Side-chain changes in a minibinder against the LeuA allosteric domain

The binder covers a surface formed by the target's N-terminal helices, the loop between them and a few neighbouring strands. The target is an alphaproteobacterial protein containing the allosteric (dimerisation) domain of 2-isopropylmalate synthase, LeuA.

Target sequence: MEEILKQIKLKEDKGFSFDLAQASFELLAHKILGSLPCYFEVKRYRVSVERRKNKYNEMVSMSEAVVVVKVDGEKKLSVSESLDESGSDRGPVNALSKALSKDLGPYQSIIADLRLVDFKVRITQGGTEAVTRVIIDCEDSQGHRWSTVGVSANIVDASFEALLDAINWKLIRDYNVEGPLR

Starting binder, 72 residues: SEEEERIYRELRPLFKEVFRYAYEGNKEKAIEVLIEILEIAEKNPAMFRIPLSGEVYEGAEAFLKVMEDVFQ

Folding the sequences together gives this model.
Amino acid sequence: MEEILKQIKLKEDKGFSFDLAQASFELLAHKILGSLPCYFEVKRYRVSVERRKNKYNEMVSMSEAVVVVKVDGEKKLSVSESLDESGSDRGPVNALSKALSKDLGPYQSIIADLRLVDFKVRITQGGTEAVTRVIIDCEDSQGHRWSTVGVSANIVDASFEALLDAINWKLIRDYNVEGPLR
Amino acid sequence: SEEEERIYRELRPLFKEVFRYAYEGNKEKAIEVLIEILEIAEKNPAMFRIPLSGEVYEGAEAFLKVMEDVFQ
Repeated sequence: MEEILKQIKLKEDKGFSFDLAQASFELLAHKILGSLPCYFEVKRYRVSVERRKNKYNEMVSMSEAVVVVKVDGEKKLSVSESLDESGSDRGPVNALSKALSKDLGPYQSIIADLRLVDFKVRITQGGTEAVTRVIIDCEDSQGHRWSTVGVSANIVDASFEALLDAINWKLIRDYNVEGPLR
Repeated sequence: SEEEERIYRELRPLFKEVFRYAYEGNKEKAIEVLIEILEIAEKNPAMFRIPLSGEVYEGAEAFLKVMEDVFQ
């Protein structure tokens, strides 16, 4: 009975947008099915944003990210810096993406053509607390397009979840040659 | 285990159907298939382990919560 009421409420109250972040939904299915490979382990990450004047006396933002990953039993430190002079909100996520992708061993060449083509942030109510939802639209040189989602109380963490999904989706497709659930 | 493998064989085509219907824009059919998945999750809660915000949740309620919190 309780489950049936939740199903009715799901159908009536929420319009799920599966096409908005289909890659993240498929990765969730892989997790449930026990078929999500562990290509690398993230040990820690951080991002910083600094505002400073450039040589033209214009106030610009610079984003720097540090990501520490373990691939093939090694701990590798990756540092990337992104300069954003437009005031765009994408600077921090670009820095995180570059740092995360920098030293992934055998996977680096596979994800090298991954591009972040859009970045959307919403602050929504997740139950009793506000959460940040980040949606990242991705593209590669083969013309594949996919979208991922991260949800957290913290925009950096939500962005990182979406970035991890973007990378894992491409790896499942291109490294294992399995594609979406076979 | 053999029981887990049988349940995975049942789940996999259901997930494929959800993705297909969602891609086609047929949200009504996608929800119908999600209800079938939820029924399996209710009977097999240990197989539906879902990490969310650093915690791990189990079962049909966890799957539904992720669908509500993440994909709404």

The structures are computer models, and every verdict on binding is a prediction drawn from them, not a measurement. Each round alters the working design, meaning the best variant so far, and is compared with it.

Round 1. Y8K replaces a tyrosine in binder helix 1 that rests against target L33. The change is a predicted gain for binding. Lysine still reaches L33, presumably with the hydrocarbon part of its side chain, so the contacts don't explain the gain. K8 joins the working design.

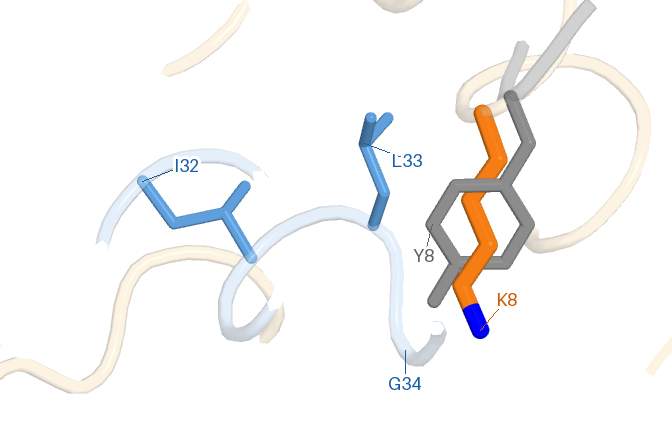
Y8K beside target I32, L33 and G34, with the old side chain gray, the new one orange and target residues blue. Dashes in these pictures mark polar contacts in a single prediction; the text goes by what most predictions agree on, which may be fewer bonds.

Round 2. E42I replaces a helix 2 glutamate that touches target M1 and hydrogen-bonds to its backbone. It is predicted to reduce affinity. Isoleucine meets target M1 and I4, but its side chain cannot hydrogen-bond, and binder F71 loses target V149. Either loss could outweigh the added nonpolar contact. E42 stays.

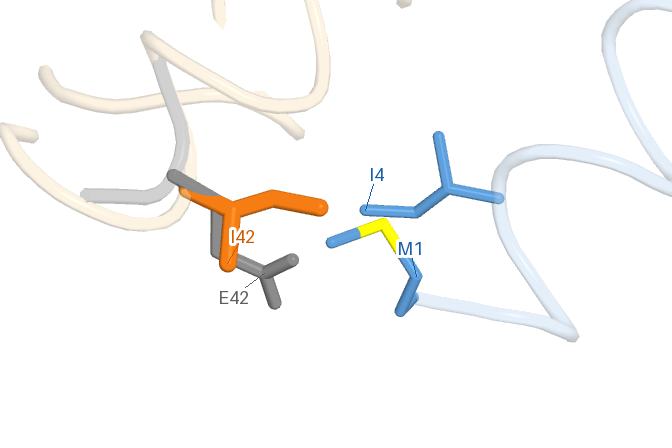
E42I with target M1 and I4.

Round 3. L11Y and F19Y come together in helix 1, where L11 grazes target I32 and L33, and F19 lies against target F25, E26 and A29. With both in the sequence, expected affinity is far lower. The binder can no longer be placed reliably. Larger, more polar side chains may fit poorly here, but neither change can be singled out. Both are dropped.

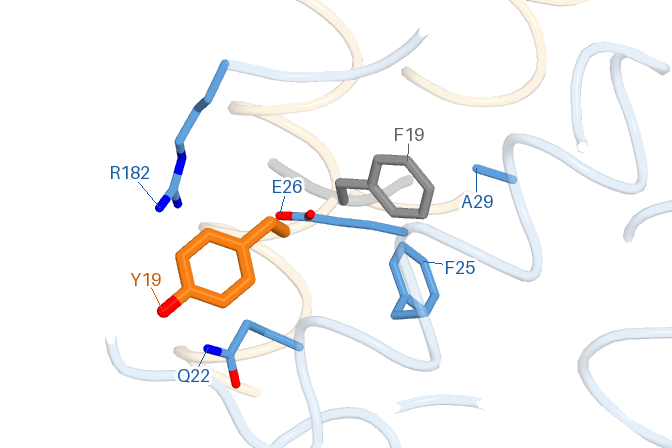
F19Y among target Q22, F25, E26 and A29.

Round 4. V18E and F71Y alter a helix 1 valine touching target F25 and a helix 3 ring touching target A21, S24, F25 and V149. The computed outcome is negative for binding. E18 remains against F25, while Y71 shifts to target S17 and F18, hydrogen-bonding to the F18 backbone. A charge against a nonpolar ring may be costly, as may the shift. Neither change is kept.

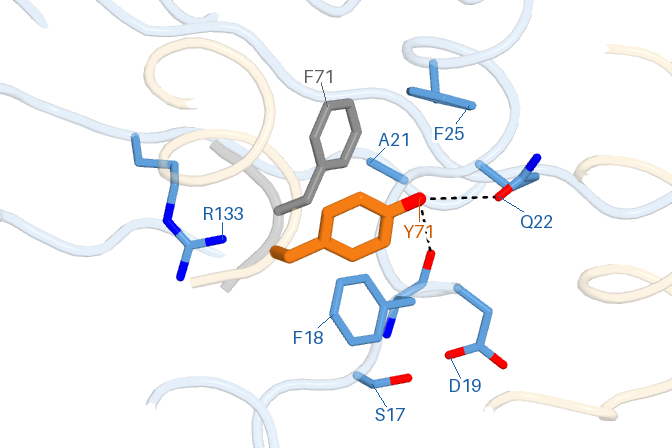
F71Y with target S17, F18, A21 and F25.

Round 5. E61R reverses the charge of a helix 3 residue with no lasting target contact. It is a large predicted loss for binding, and no dependable bound arrangement emerges. The contacts offer no explanation, though repulsion from nearby target K11 is conceivable. E61 stays.

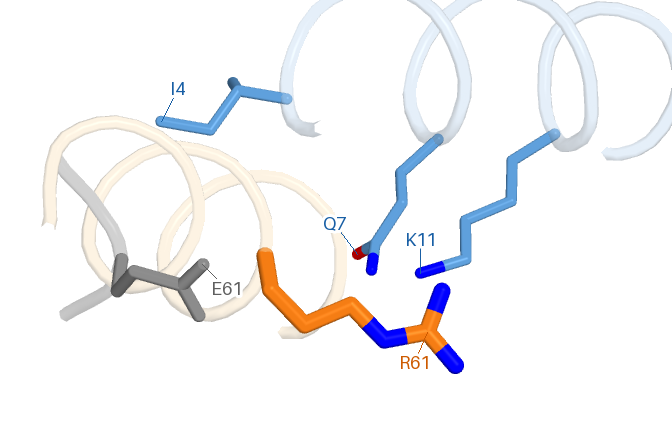
E61R laid onto the earlier design's pose, near target I4, Q7 and K11.

Round 6. V70Y enlarges a helix 3 valine that sits on target V149 and V151. Compared with the working design, it is predicted to enhance affinity. Tyrosine keeps V149 and reaches target S24 and F25, while binder K27 picks up target F16. The longer side chain probably helps by bridging a target strand and helix. Y70 is carried forward.

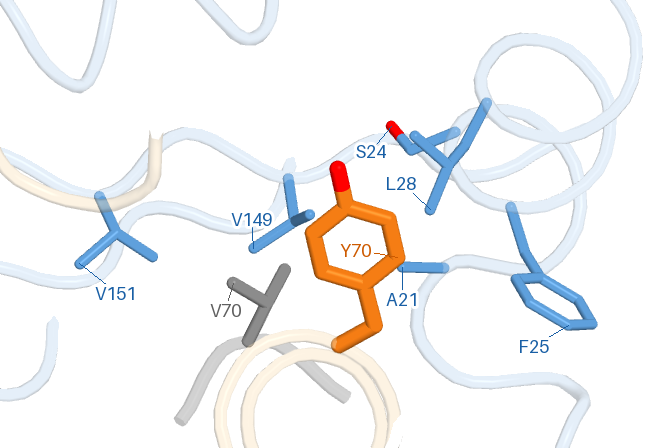
V70Y among target S24, F25, V149 and V151.

Round 7. Y23H changes a helix 1 tyrosine that only brushes target Q22 and R182. Once histidine is in, modelled affinity is lower. H23 has no persistent partner, and binder R12 loses target L181. Even light contact at the rim may be worth something. Y23 stays.

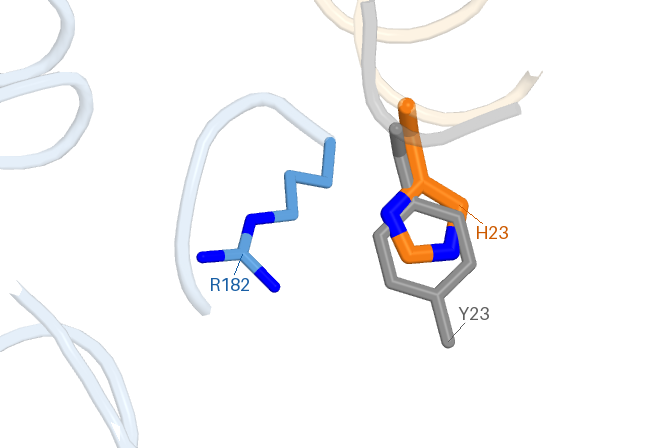
Y23H near target R182.

Round 8. L52I swaps isomers at a binder strand position with no regular target contact. The computed outcome is flat for binding. Isoleucine also stays clear of the target, which likely explains the tie despite some reshuffling elsewhere. The working design keeps L52.

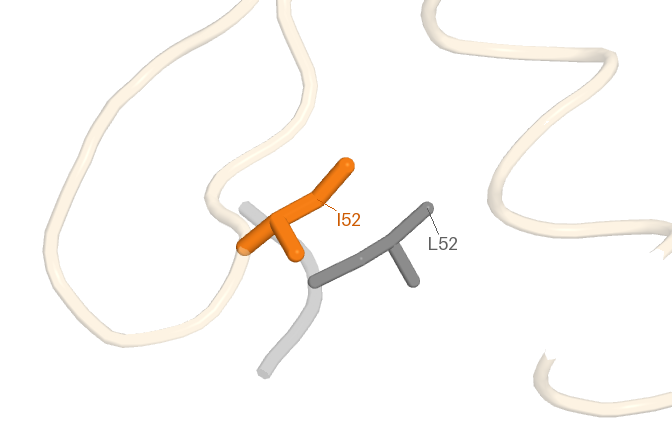
L52I, with no target residue close enough to draw.

Round 9. E68L and F71L both fall in helix 3. E68 forms a salt bridge with target K11, and F71 now lies against target F16, S17, F18 and F25. The pair is a predicted loss for binding. L68 touches K11 and F16 but cannot pair charges. L71 keeps F18, F25 and a backbone hydrogen bond to S17, but misses F16. Losing either the salt bridge or the broad ring could be responsible, and both changes are dropped.

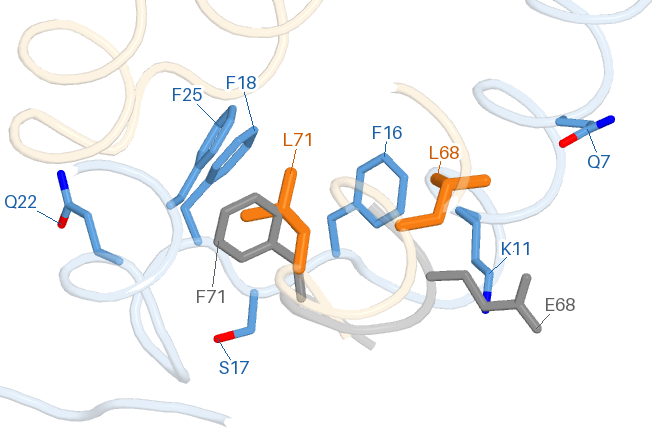
F71L and E68L with target K11, F16, S17, F18 and F25.

Round 10. K16I replaces a helix 1 lysine that leans on target L181. It is predicted to reduce affinity. Isoleucine touches the same leucine, so the local contacts don't account for this, though binder A60 and L64 lose target I4 and K11 farther away. K16 stays.

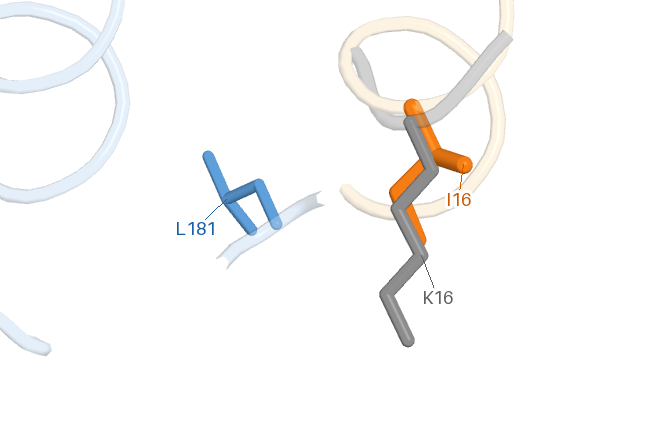
K16I beside target L181.

Round 11. A30D puts a charge where a helix 2 alanine meets target F18. With aspartate there, expected affinity is about unchanged. D30 only skims F18, while binder V18 gains contact with that ring, perhaps compensating. The change is not adopted.

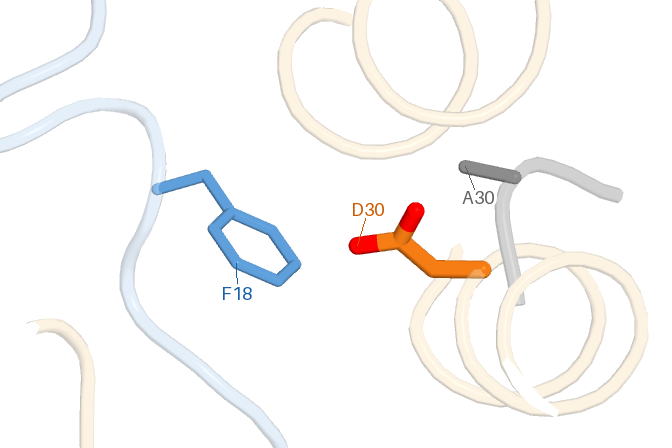
A30D beside target F18.

Round 12. Y70F removes the hydroxyl from the ring lying against target S24, F25 and V149. The computed result is negative for binding. Phenylalanine keeps those neighbours, but binder V66 loses target F25. The hydroxyl seems to matter, possibly by positioning the ring, although no hydrogen bond is identified for it. Y70 stays.

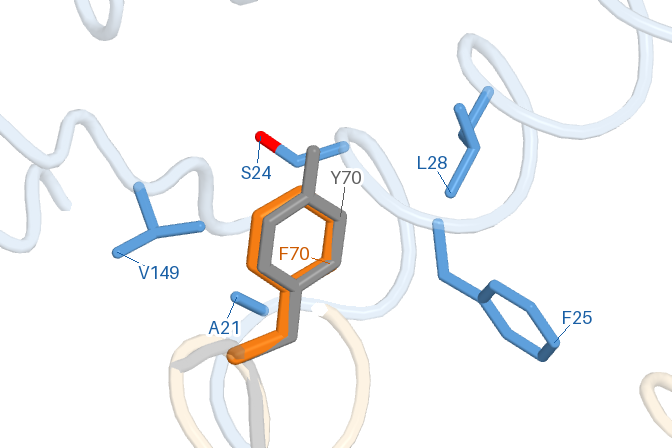
Y70F among target S24, F25 and V149.

Round 13. F19E replaces the ring that touches target F25, E26, A29, L181 and R182. It is a large predicted loss for binding. Glutamate hydrogen-bonds to target Q22, but gives up the nonpolar partners and sits close to the like charge of E26. Lost packing and repulsion probably add up. F19 stays.

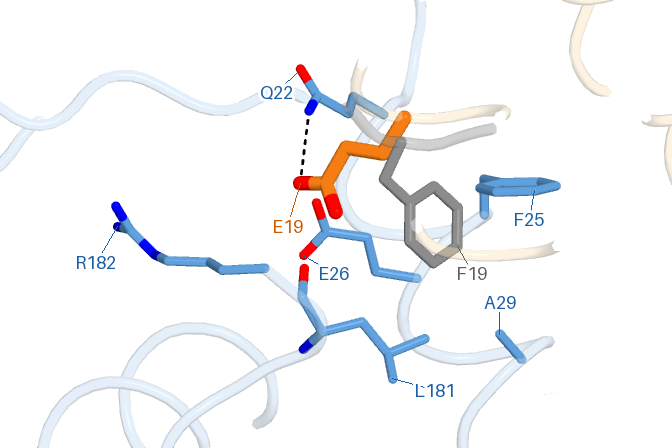
F19E with target Q22, F25, E26, A29 and L181.

Round 14. F15Q and E42G alter a helix 1 ring covering target A29, I32 and L33, and a glutamate now touching target I4. Together they are predicted to reduce affinity sharply, and the complex has no trustworthy geometry. Glutamine is a poor match for a greasy patch and glycine tends to destabilise helices, so either could contribute. Both are dropped.

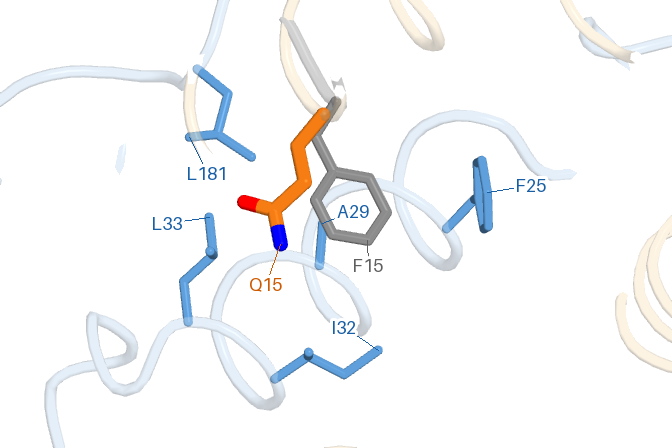
F15Q laid onto the earlier design's pose, by target A29, I32 and L33.

Round 15. S53M lengthens a binder loop serine in glancing contact with target V131 and V151. Once methionine is in, predicted affinity is lower. It reaches target V131, S152 and A153, but binder L64, V66 and Y70 lose target K11, F25 and S24, respectively. The extra bulk may nudge helix 3 from its seat. S53 stays.

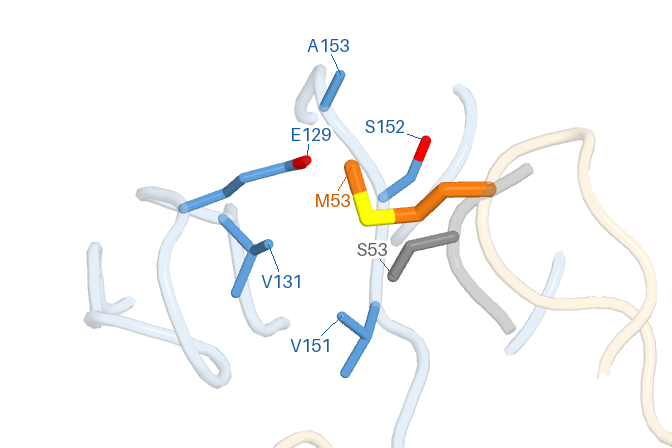
S53M with target V131, V151, S152 and A153.

Round 16. A22M enlarges a helix 1 alanine touching target F18, and F63L shrinks a helix 3 residue touching target F25 and I32. The computed outcome is positive for binding. M22 spans F18 and F25, L63 keeps only F25, and binder L34 also reaches F25. Redistributing bulk may improve the fit around these rings, though neither change is tested alone. Both enter the working design.

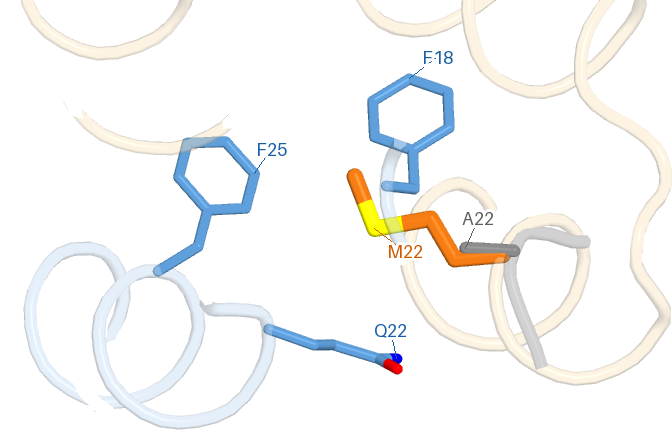
A22M with target F18, Q22 and F25.

Round 17. F19I replaces the ring now resting on target F25, E26, A29 and L181. It is predicted to be binding-neutral. Isoleucine keeps all but A29, and binder F15 and V18 gain contact with F25. In this setting, the position seems to need nonpolar bulk more than an aromatic ring. The working design keeps F19.

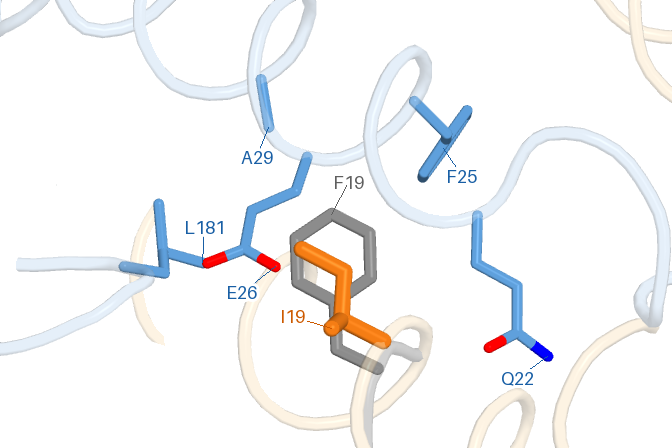
F19I among target F25, E26, A29 and L181.

Round 18. M47F and F71Q change a loop methionine that scarcely reaches target I32 and the ring nestled among target F16, S17, F18, A21 and F25. They are predicted to reduce affinity greatly. F47 settles against I32. Q71 keeps F16 and makes hydrogen bonds with target S17 and R133, but leaves F18, A21 and F25, while binder K27 and A30 also lose F18. The missing ring is a plausible cause, though M47F may share the blame. Neither is kept.

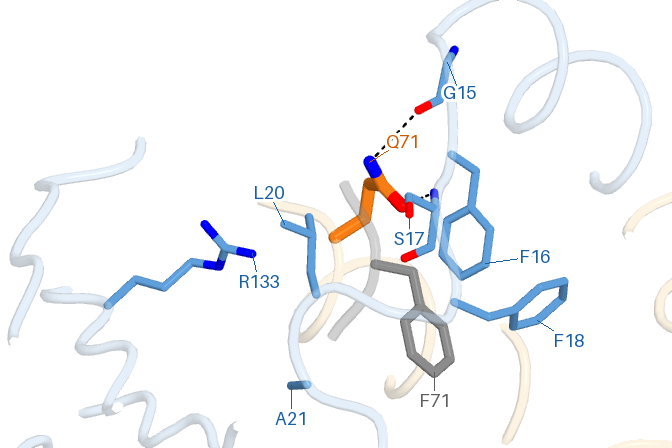
F71Q with target F16, S17, F18, A21 and R133.

The best design overall is the one from round 16. It carries Y8K, A22M, F63L and V70Y, has a confidently modelled interface, and is predicted to bind far better than the start.

Its sequence: SEEEERIKRELRPLFKEVFRYMYEGNKEKAIEVLIEILEIAEKNPAMFRIPLSGEVYEGAEALLKVMEDYFQ

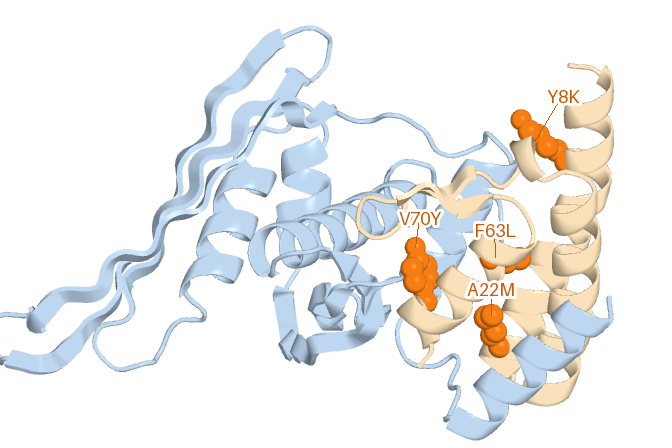
The whole final complex, with the target pale blue, the binder pale orange and side chains that differ from the start as orange spheres.

So what does this target want? The predictions favor nonpolar cover over target F16, F18 and F25, continuing along A29, I32 and L33. On binder helix 3, that means tyrosine at 70, preferred to both valine and phenylalanine, and probably phenylalanine at 71. On helix 1, it means phenylalanine or isoleucine at 19, and probably phenylalanine at 15. The evidence for 15 and 71 comes only from paired changes, as does the support for methionine at 22 with leucine at 63.

Around that core, the predictions favor lysine at binder positions 8 and 16, tyrosine at 23, serine at 53, and glutamate at 42, 61 and possibly 68. They argue against an acid at 19 beside target E26, arginine at 61, and trading core rings for polar side chains. They also discourage adding hydrophobic residues at the rim simply to gain contact: at 42 and 53, the new side chain touches more of the target, yet predicted binding is weaker.